Side-chain chemistry at a nanobody interface with a Thermococcus DUF302 protein

A glutamate, two positions along from a tryptophan in the same loop, places a negative charge beside an aromatic surface on the DUF302 domain-containing protein of Thermococcus. This loop and the nearby strands and helices form the site addressed here by a nanobody. All structures and binding outcomes described are computational predictions, not measurements.

Target sequence: MIEARLVFNGSFDEAEAKVKEALPQAGFAVVWEQDFTAVVKNKLGIDMPKYKTLGLCNAKIFYELWKRNEEIGMVAPCHLLLYEDRGKVHAKMAVPDEFWDEEVLAEPFNRVVELLKQIGFN

Starting nanobody sequence: EVQLVESGGGVVQPGGSLRLSCVASRIAVSELVMAWYRQTPGNQRDWLATIFNNGRTKYADSVKGRFTVSRDNAKNTVYLQMNSLRPEDTALYYCRDYQYAYWGQGTLVTVSS

Modelled complex:
């Protein structure tokens, strides 16, 4: 598992806004998102800490990966997890080993990590 | 900050062997997916080998069977064992992690007769 784990010392709303503003600079669109905090509240009436997943996509990168492995849609779009724990905001991304492509994914994956660092994640 | 430091480069004759080391600081290599790359002047860095945090390894076709990547968690070090070296293996060799985008400074390997 290739996992990036970074922490932001600010509010969830600030972290999310910075992330969404920065991702296009890394060449990624947020093509979907899921607000699990809202889903759990609406469906179960339970309050949970802020927890949201963003789907990240770049069409050129997807196409290059698909040519190498037609099953890439099992892990694409890549998930960026944002969640609040103990007053900090965590950003996490992961790619299973069997889908890791050193020639296509390594640079874009690291570009997202570098952008997260630039906006205040550590 | 994570810091990666390569060593073990040098001059070797064709057919010879070298072992490169990559020592990490401030993070355990057992938690990282690490890789070796090389670069010749005027070219991009070429991927050679990956070691995953579960110990699985993967190699570029150009080095498969000649190079072996390994890890020593106690020394917090990743190795590249290079055997049957050829003049075209002459390059600056780098280690990197995939999760946090850290690179070492590089260690020079020269294969010449």
């Amino acid at each position: 598992m290739i996992e990036a784990r970074l922490v932001f010392n600010g509010s969830f709303d600030e972290a999310e806004a910075k992330v969404k503003e920065a991702l296009p600079q890394a060449g990624f669109a947020v093509v979907w998102e899921q607000d699990f905090t809202a889903v759990v509240k609406n469906k179960l009436g339970i309050d949970m800490p802020k927890y949201k997943t963003l789907g990240l996509c770049n069409a050129k990168i997807f196409y290059e990966l698909w040519k190498r492995n037609e099953e890439i849609g099992m892990v694409a779009p890549c998930h960026l997890l944002l969640y609040e724990d103990r007053g900090k905001v965590h950003a996490k991304m992961a790619v299973p080993d069997e889908f890791w492509d050193e020639e296509v994914l390594a640079e874009p994956f690291n570009r997202v990590v570098e952008l997260l660092k630039q906006i205040g994640f550590n | 900050e994570v810091q990666l430091v390569e060593s073990g480069g040098g001059v070797v004759q064709p057919g010879g062997s070298l072992r490169l080391s990559c020592v990490a600081s401030r993070i355990a290599v057992s938690e990282l997916v690490m890789a070796w790359y090389r670069q010749t002047p005027g070219n991009q860095r070429d991927w050679l080998a990956t070691i995953f945090n579960n110990g699985r390894t993967k190699y570029a076709d150009s080095v498969k069977g000649r190079f072996t990547v390994s890890r020593d968690n106690a020394k917090n070090t990743v190795y590249l064992q290079m055997n049957s070296l050829r003049p075209e293996d002459t390059a600056l060799y780098y280690c990197r992690d995939y999760q946090y985008a850290y690179w070492g400074q590089g260690t020079l390997v020269t294969v010449s007769s």

Numbering is sequential along each chain and follows no antibody convention. In the starting model, binder residues W47, T50, K58 and Y98 surround the glutamate, target E102. The binder's CDR2 also reaches target D97 and W100, while its CDR3 spans the strand from I2 to R5 and the helix from A106 to K117. Each trial alters the working design, the best found so far.

The first trial makes the substitution R56Y in CDR2, and the bottom line is much poorer predicted binding. The arginine hydrogen-bonds to the backbone of target D97, whereas the tyrosine variant cannot be placed reliably on the target. A rigid ring may be unable to reproduce the reach of that flexible donor.

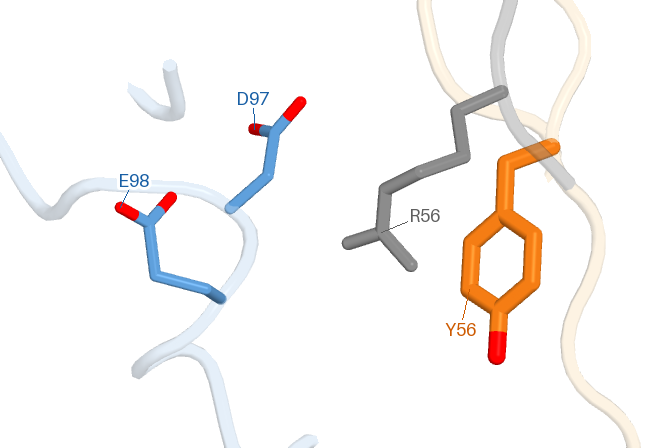
R56Y near target D97 and E98, with the old side chain gray, the new one orange and target residues blue. Each close-up shows one of several predicted models, with close polar atoms joined by dashes; the discussion ignores those that don't recur across predictions.

Q99N in CDR3, compared with the working design, is predicted to enhance affinity. Glutamine rests against target I2 and E3; asparagine gives up I2 but keeps E3 and hydrogen-bonds to its backbone. The shorter side chain probably positions its amide better against the strand. Although binder K58 loses its packing against target E102, Q99N is carried forward.

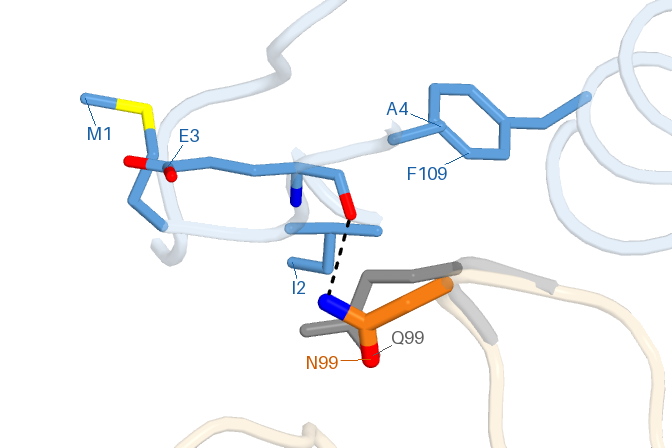
Q99N with target I2, E3, A4 and F109.

In terms of predicted binding, Y100V in CDR3 is a large step backward. The tyrosine lies along target A4, R5 and L6, hydrogen-bonds to the R5 backbone, and bonds through its own backbone to K117. Valine yields no dependable complex, plausibly because it is too small to cover the strand.

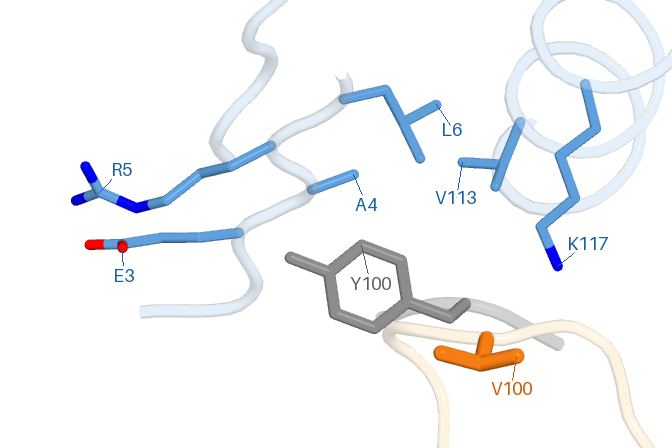
Y100V laid onto the earlier design's pose, with target A4, R5, L6 and K117.

For Y100W, the prediction comes down to much poorer binding. The tyrosine's contacts along the strand give way to an uncertain placement. Tryptophan remains aromatic, but its different shape and missing hydroxyl may be costly in this version of CDR3.

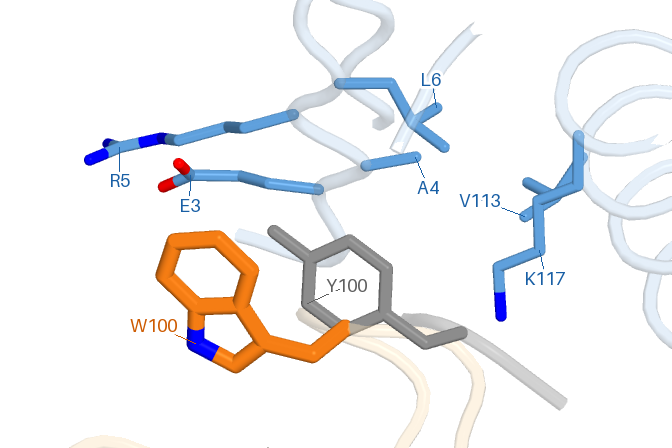
Y100W with target A4, R5, L6 and K117.

Y98D, also in CDR3, is predicted to reduce affinity sharply relative to the working design. The tyrosine sits against target W100, E102 and A106, and with aspartate no credible arrangement emerges. Removing the ring and bringing a negative charge near E102 are both likely penalties.

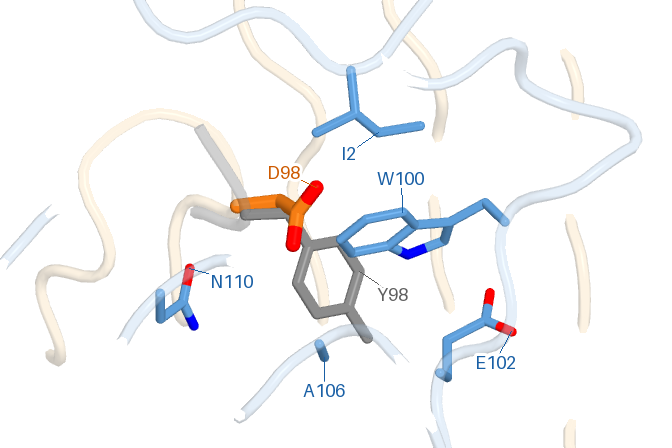
Y98D laid onto the earlier design's pose, with target W100, E102 and A106.

In modelled binding, Y98H is a large setback. Histidine still touches target W100 and E102 and adds a hydrogen bond to E102, but no longer reaches A106. Elsewhere, binder W47 gains a hydrogen bond to E102 and binder Y102 meets target K117, while binder K58 loses its salt bridge to E102. The new contacts apparently cannot repay the lost packing and charge pairing.

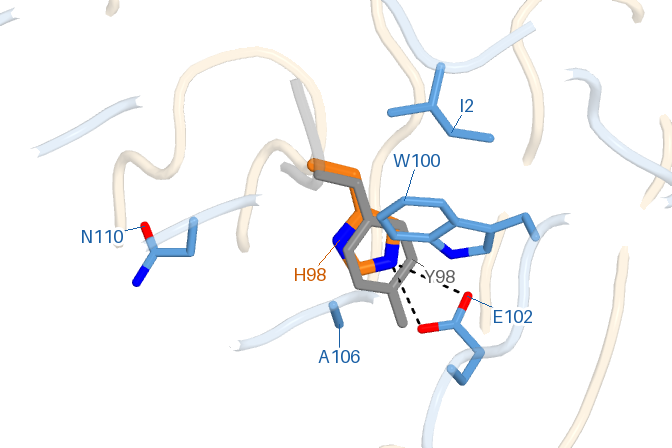
Y98H with target W100, E102, A106 and N110.

The bottom line on K58R in CDR2 is improved predicted binding. Like lysine, arginine forms a salt bridge with target E102 and a hydrogen bond to the backbone of target W100, while binder Y100 stops packing against target R5. These contacts do not explain the gain, although the broad guanidinium group may bridge its partners with better geometry. R58 joins N99 in the working design.

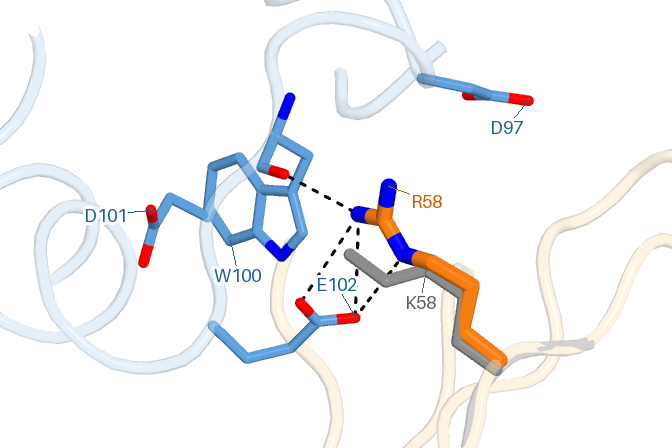
K58R with target D97, W100, D101 and E102.

N99W, set against this new working design, is expected to reduce affinity greatly. Asparagine hydrogen-bonds to the backbone of target E3, whereas the tryptophan variant has no well-defined position. The indole may be too bulky for so close an approach to the strand.

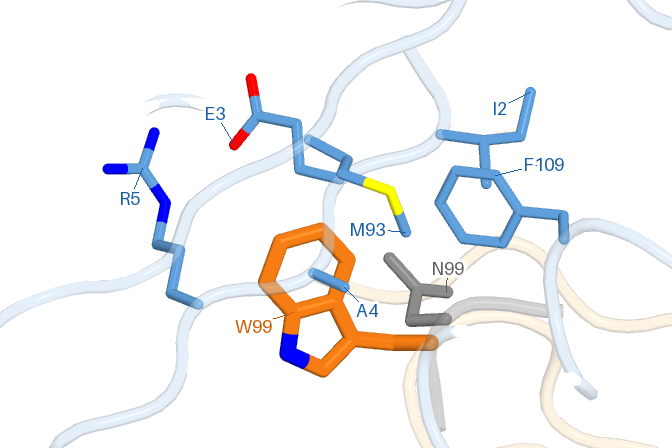
N99W laid onto the earlier design's pose, with target I2, E3, A4 and R5.

As far as predicted binding goes, N99R is a long step backward. Arginine trades the backbone hydrogen bond for a salt bridge with target E3, but brings its charge near the similarly positive target R5. Binder Y98 also loses its packing against target E102 and its backbone bond to N110, and binder Y100 loses target A4. Repulsion and a disturbed CDR3 seem to outweigh the new ion pair.

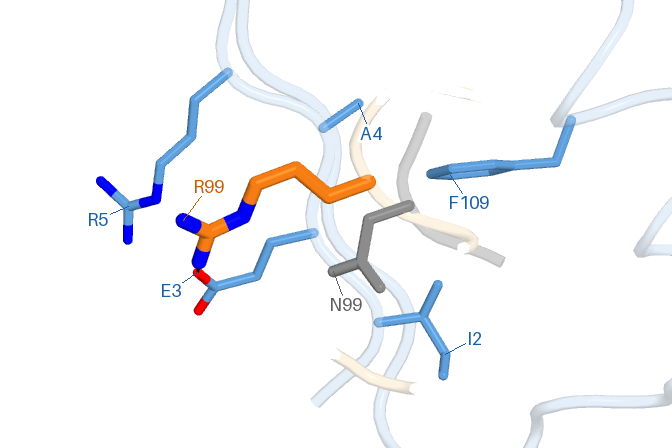
N99R with target I2, E3, A4 and R5.

The verdict on N99Y is much poorer predicted binding. Where asparagine holds the backbone of target E3, tyrosine leaves the complex unresolved. Together with glutamine, tryptophan and arginine, it suggests that this position prefers a short polar side chain.

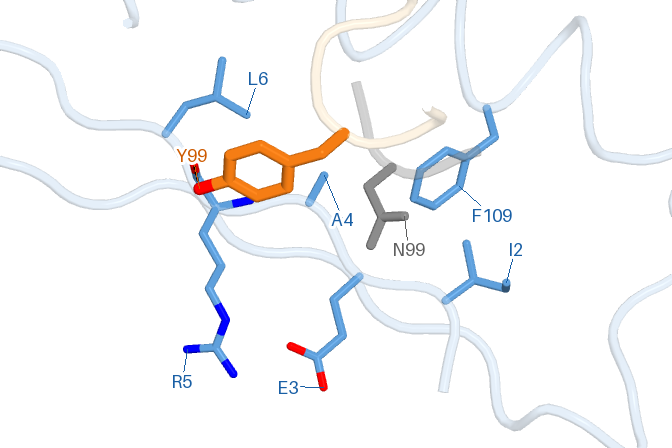
N99Y with target E3, A4, R5 and L6.

R58K and N99R together are predicted to lower affinity far below that of the working design. Without a reliable model of the variant, the former bonds from position 58 to target W100 and E102, and from position 99 to target E3, cannot be traced. Lysine at 58 and arginine at 99 each fare worse in the single comparisons, so both may contribute.

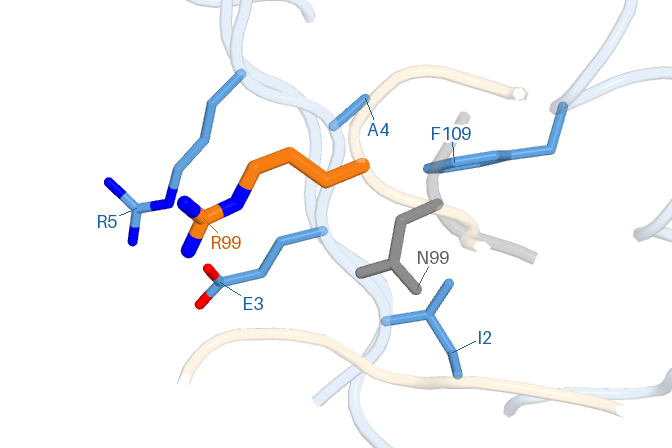
N99R from the paired substitution, with target I2, E3, A4 and R5.

In terms of computed binding, T50V in CDR2 is a step backward. Threonine hydrogen-bonds to target E102, while valine merely lies against it. Because the two side chains are nearly the same size, the loss points to the hydroxyl as a useful partner for the carboxylate.

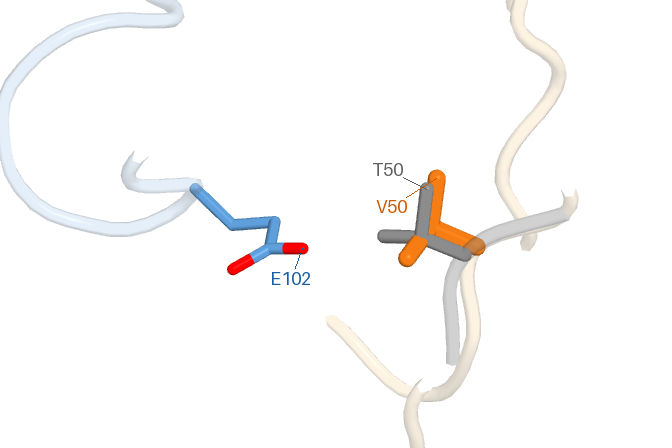
T50V with target E102.

For R58D, the upshot is much poorer predicted binding. Arginine pairs with target E102 and bonds to the backbone of target W100, but the aspartate variant finds no convincing placement. Reversing the charge probably turns attraction to the glutamate into repulsion.

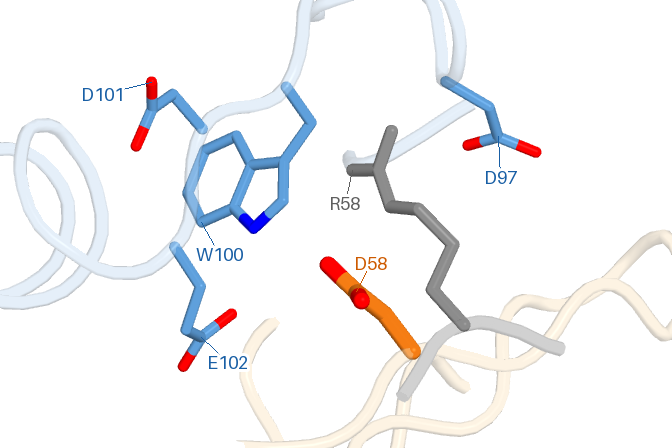
R58D with target D97, W100, D101 and E102.

R58T, compared with the working design, is predicted to weaken affinity severely. The arginine's bonds to the target loop again give way to an uncertain complex. Since threonine is neutral, avoiding repulsion appears insufficient, and the position seems to need length, positive charge or both.

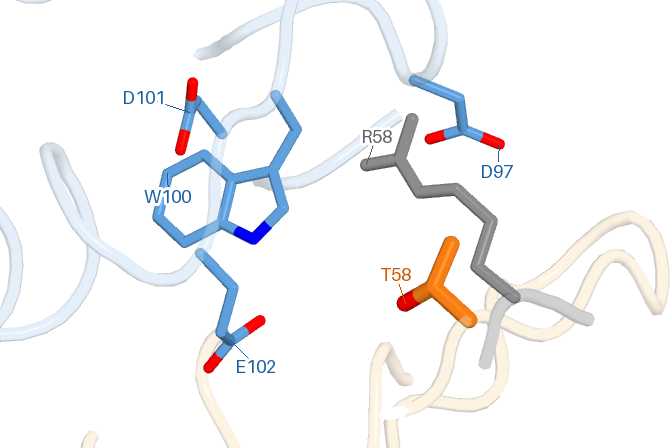
R58T with target D97, W100, D101 and E102.

For modelled binding, A101L in CDR3 is a major loss. Alanine fits against target N110 and E114 on the helix, and leucine gives no trustworthy structure of the complex. There may be room here for little more than a methyl group.

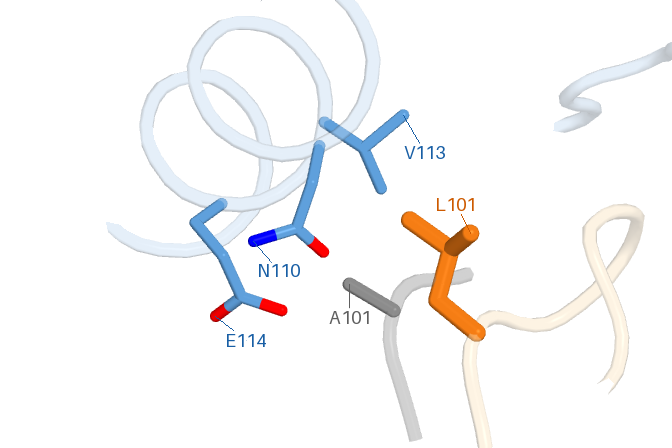
A101L with target N110, V113 and E114.

The bottom line on Y100W combined with Y102L, both in CDR3, is improved predicted binding. The new tryptophan keeps the contact with target L6 and the backbone bond to K117, gives up A4 and the bond to the R5 backbone, and reaches N122. Binder position 102 only grazes target K117, whether as tyrosine or leucine. Nearby, binder A101 gains target V113 and binder N99 loses its packing against target E3. Y100W alone fares badly in the earlier trial, so leucine may help the loop accommodate the indole, but that trial also lacks R58 and the cause is not isolated. Both substitutions are carried forward.

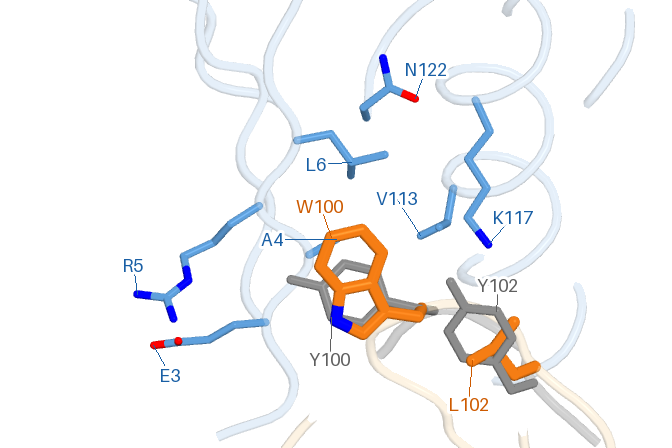
Y100W and Y102L with target R5, L6, V113, K117 and N122.

Y98W is predicted to reduce affinity markedly compared with the updated working design. Tyrosine contacts target W100, E102 and A106 and bonds through its backbone to N110, whereas the tryptophan variant cannot be positioned with confidence. Alongside aspartate and histidine, this suggests a space closely matched to tyrosine, where aromatic character alone is not enough.

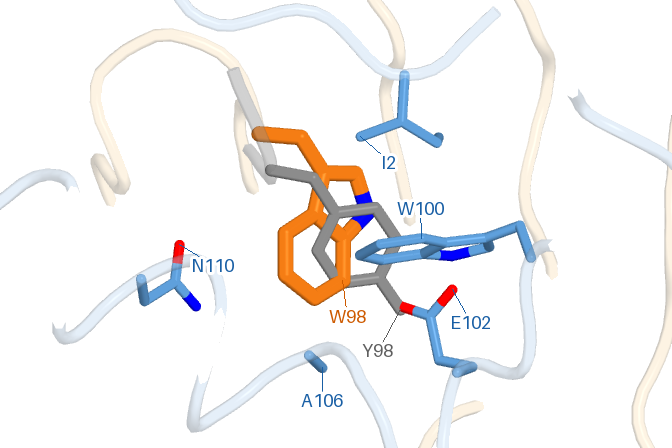
Y98W with target W100, E102, A106 and N110.

The best design overall carries K58R, Q99N, Y100W and Y102L. Its predicted binding is far better than that of the starting nanobody, and its interface is modelled with confidence.

Final nanobody sequence: EVQLVESGGGVVQPGGSLRLSCVASRIAVSELVMAWYRQTPGNQRDWLATIFNNGRTRYADSVKGRFTVSRDNAKNTVYLQMNSLRPEDTALYYCRDYNWALWGQGTLVTVSS

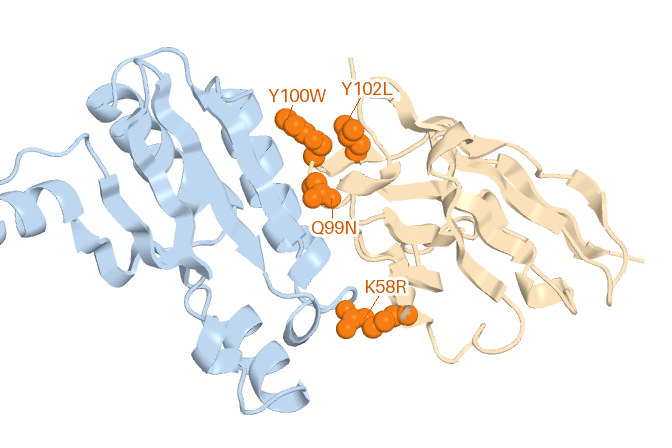
The whole final complex, with the target pale blue, the binder pale orange and the side chains that differ from the start as orange spheres.

The predictions favor a binder that surrounds target E102 with complementary groups: a hydroxyl at position 50, packing from W47 and Y98, and a long positive side chain at 58. Arginine serves best there, and in the final model it also bonds to the backbones of target D97 and W100. Binder V33 and F52 cover target I2 and binder R96 bonds to target N110, although no trial tests these positions. Along the strand and helix, the models prefer a short amide at 99 for the backbone of target E3, a small residue at 101, and a large aromatic at 100, with tryptophan favored only in the design that also carries L102 and R58.

The same predictions argue against a short neutral or acidic residue at binder position 58, a nonpolar replacement at 50, bulky side chains at 99 or 101, and a small one at 100. They also favor keeping arginine over tyrosine at 56, and tyrosine over every alternative tried at 98.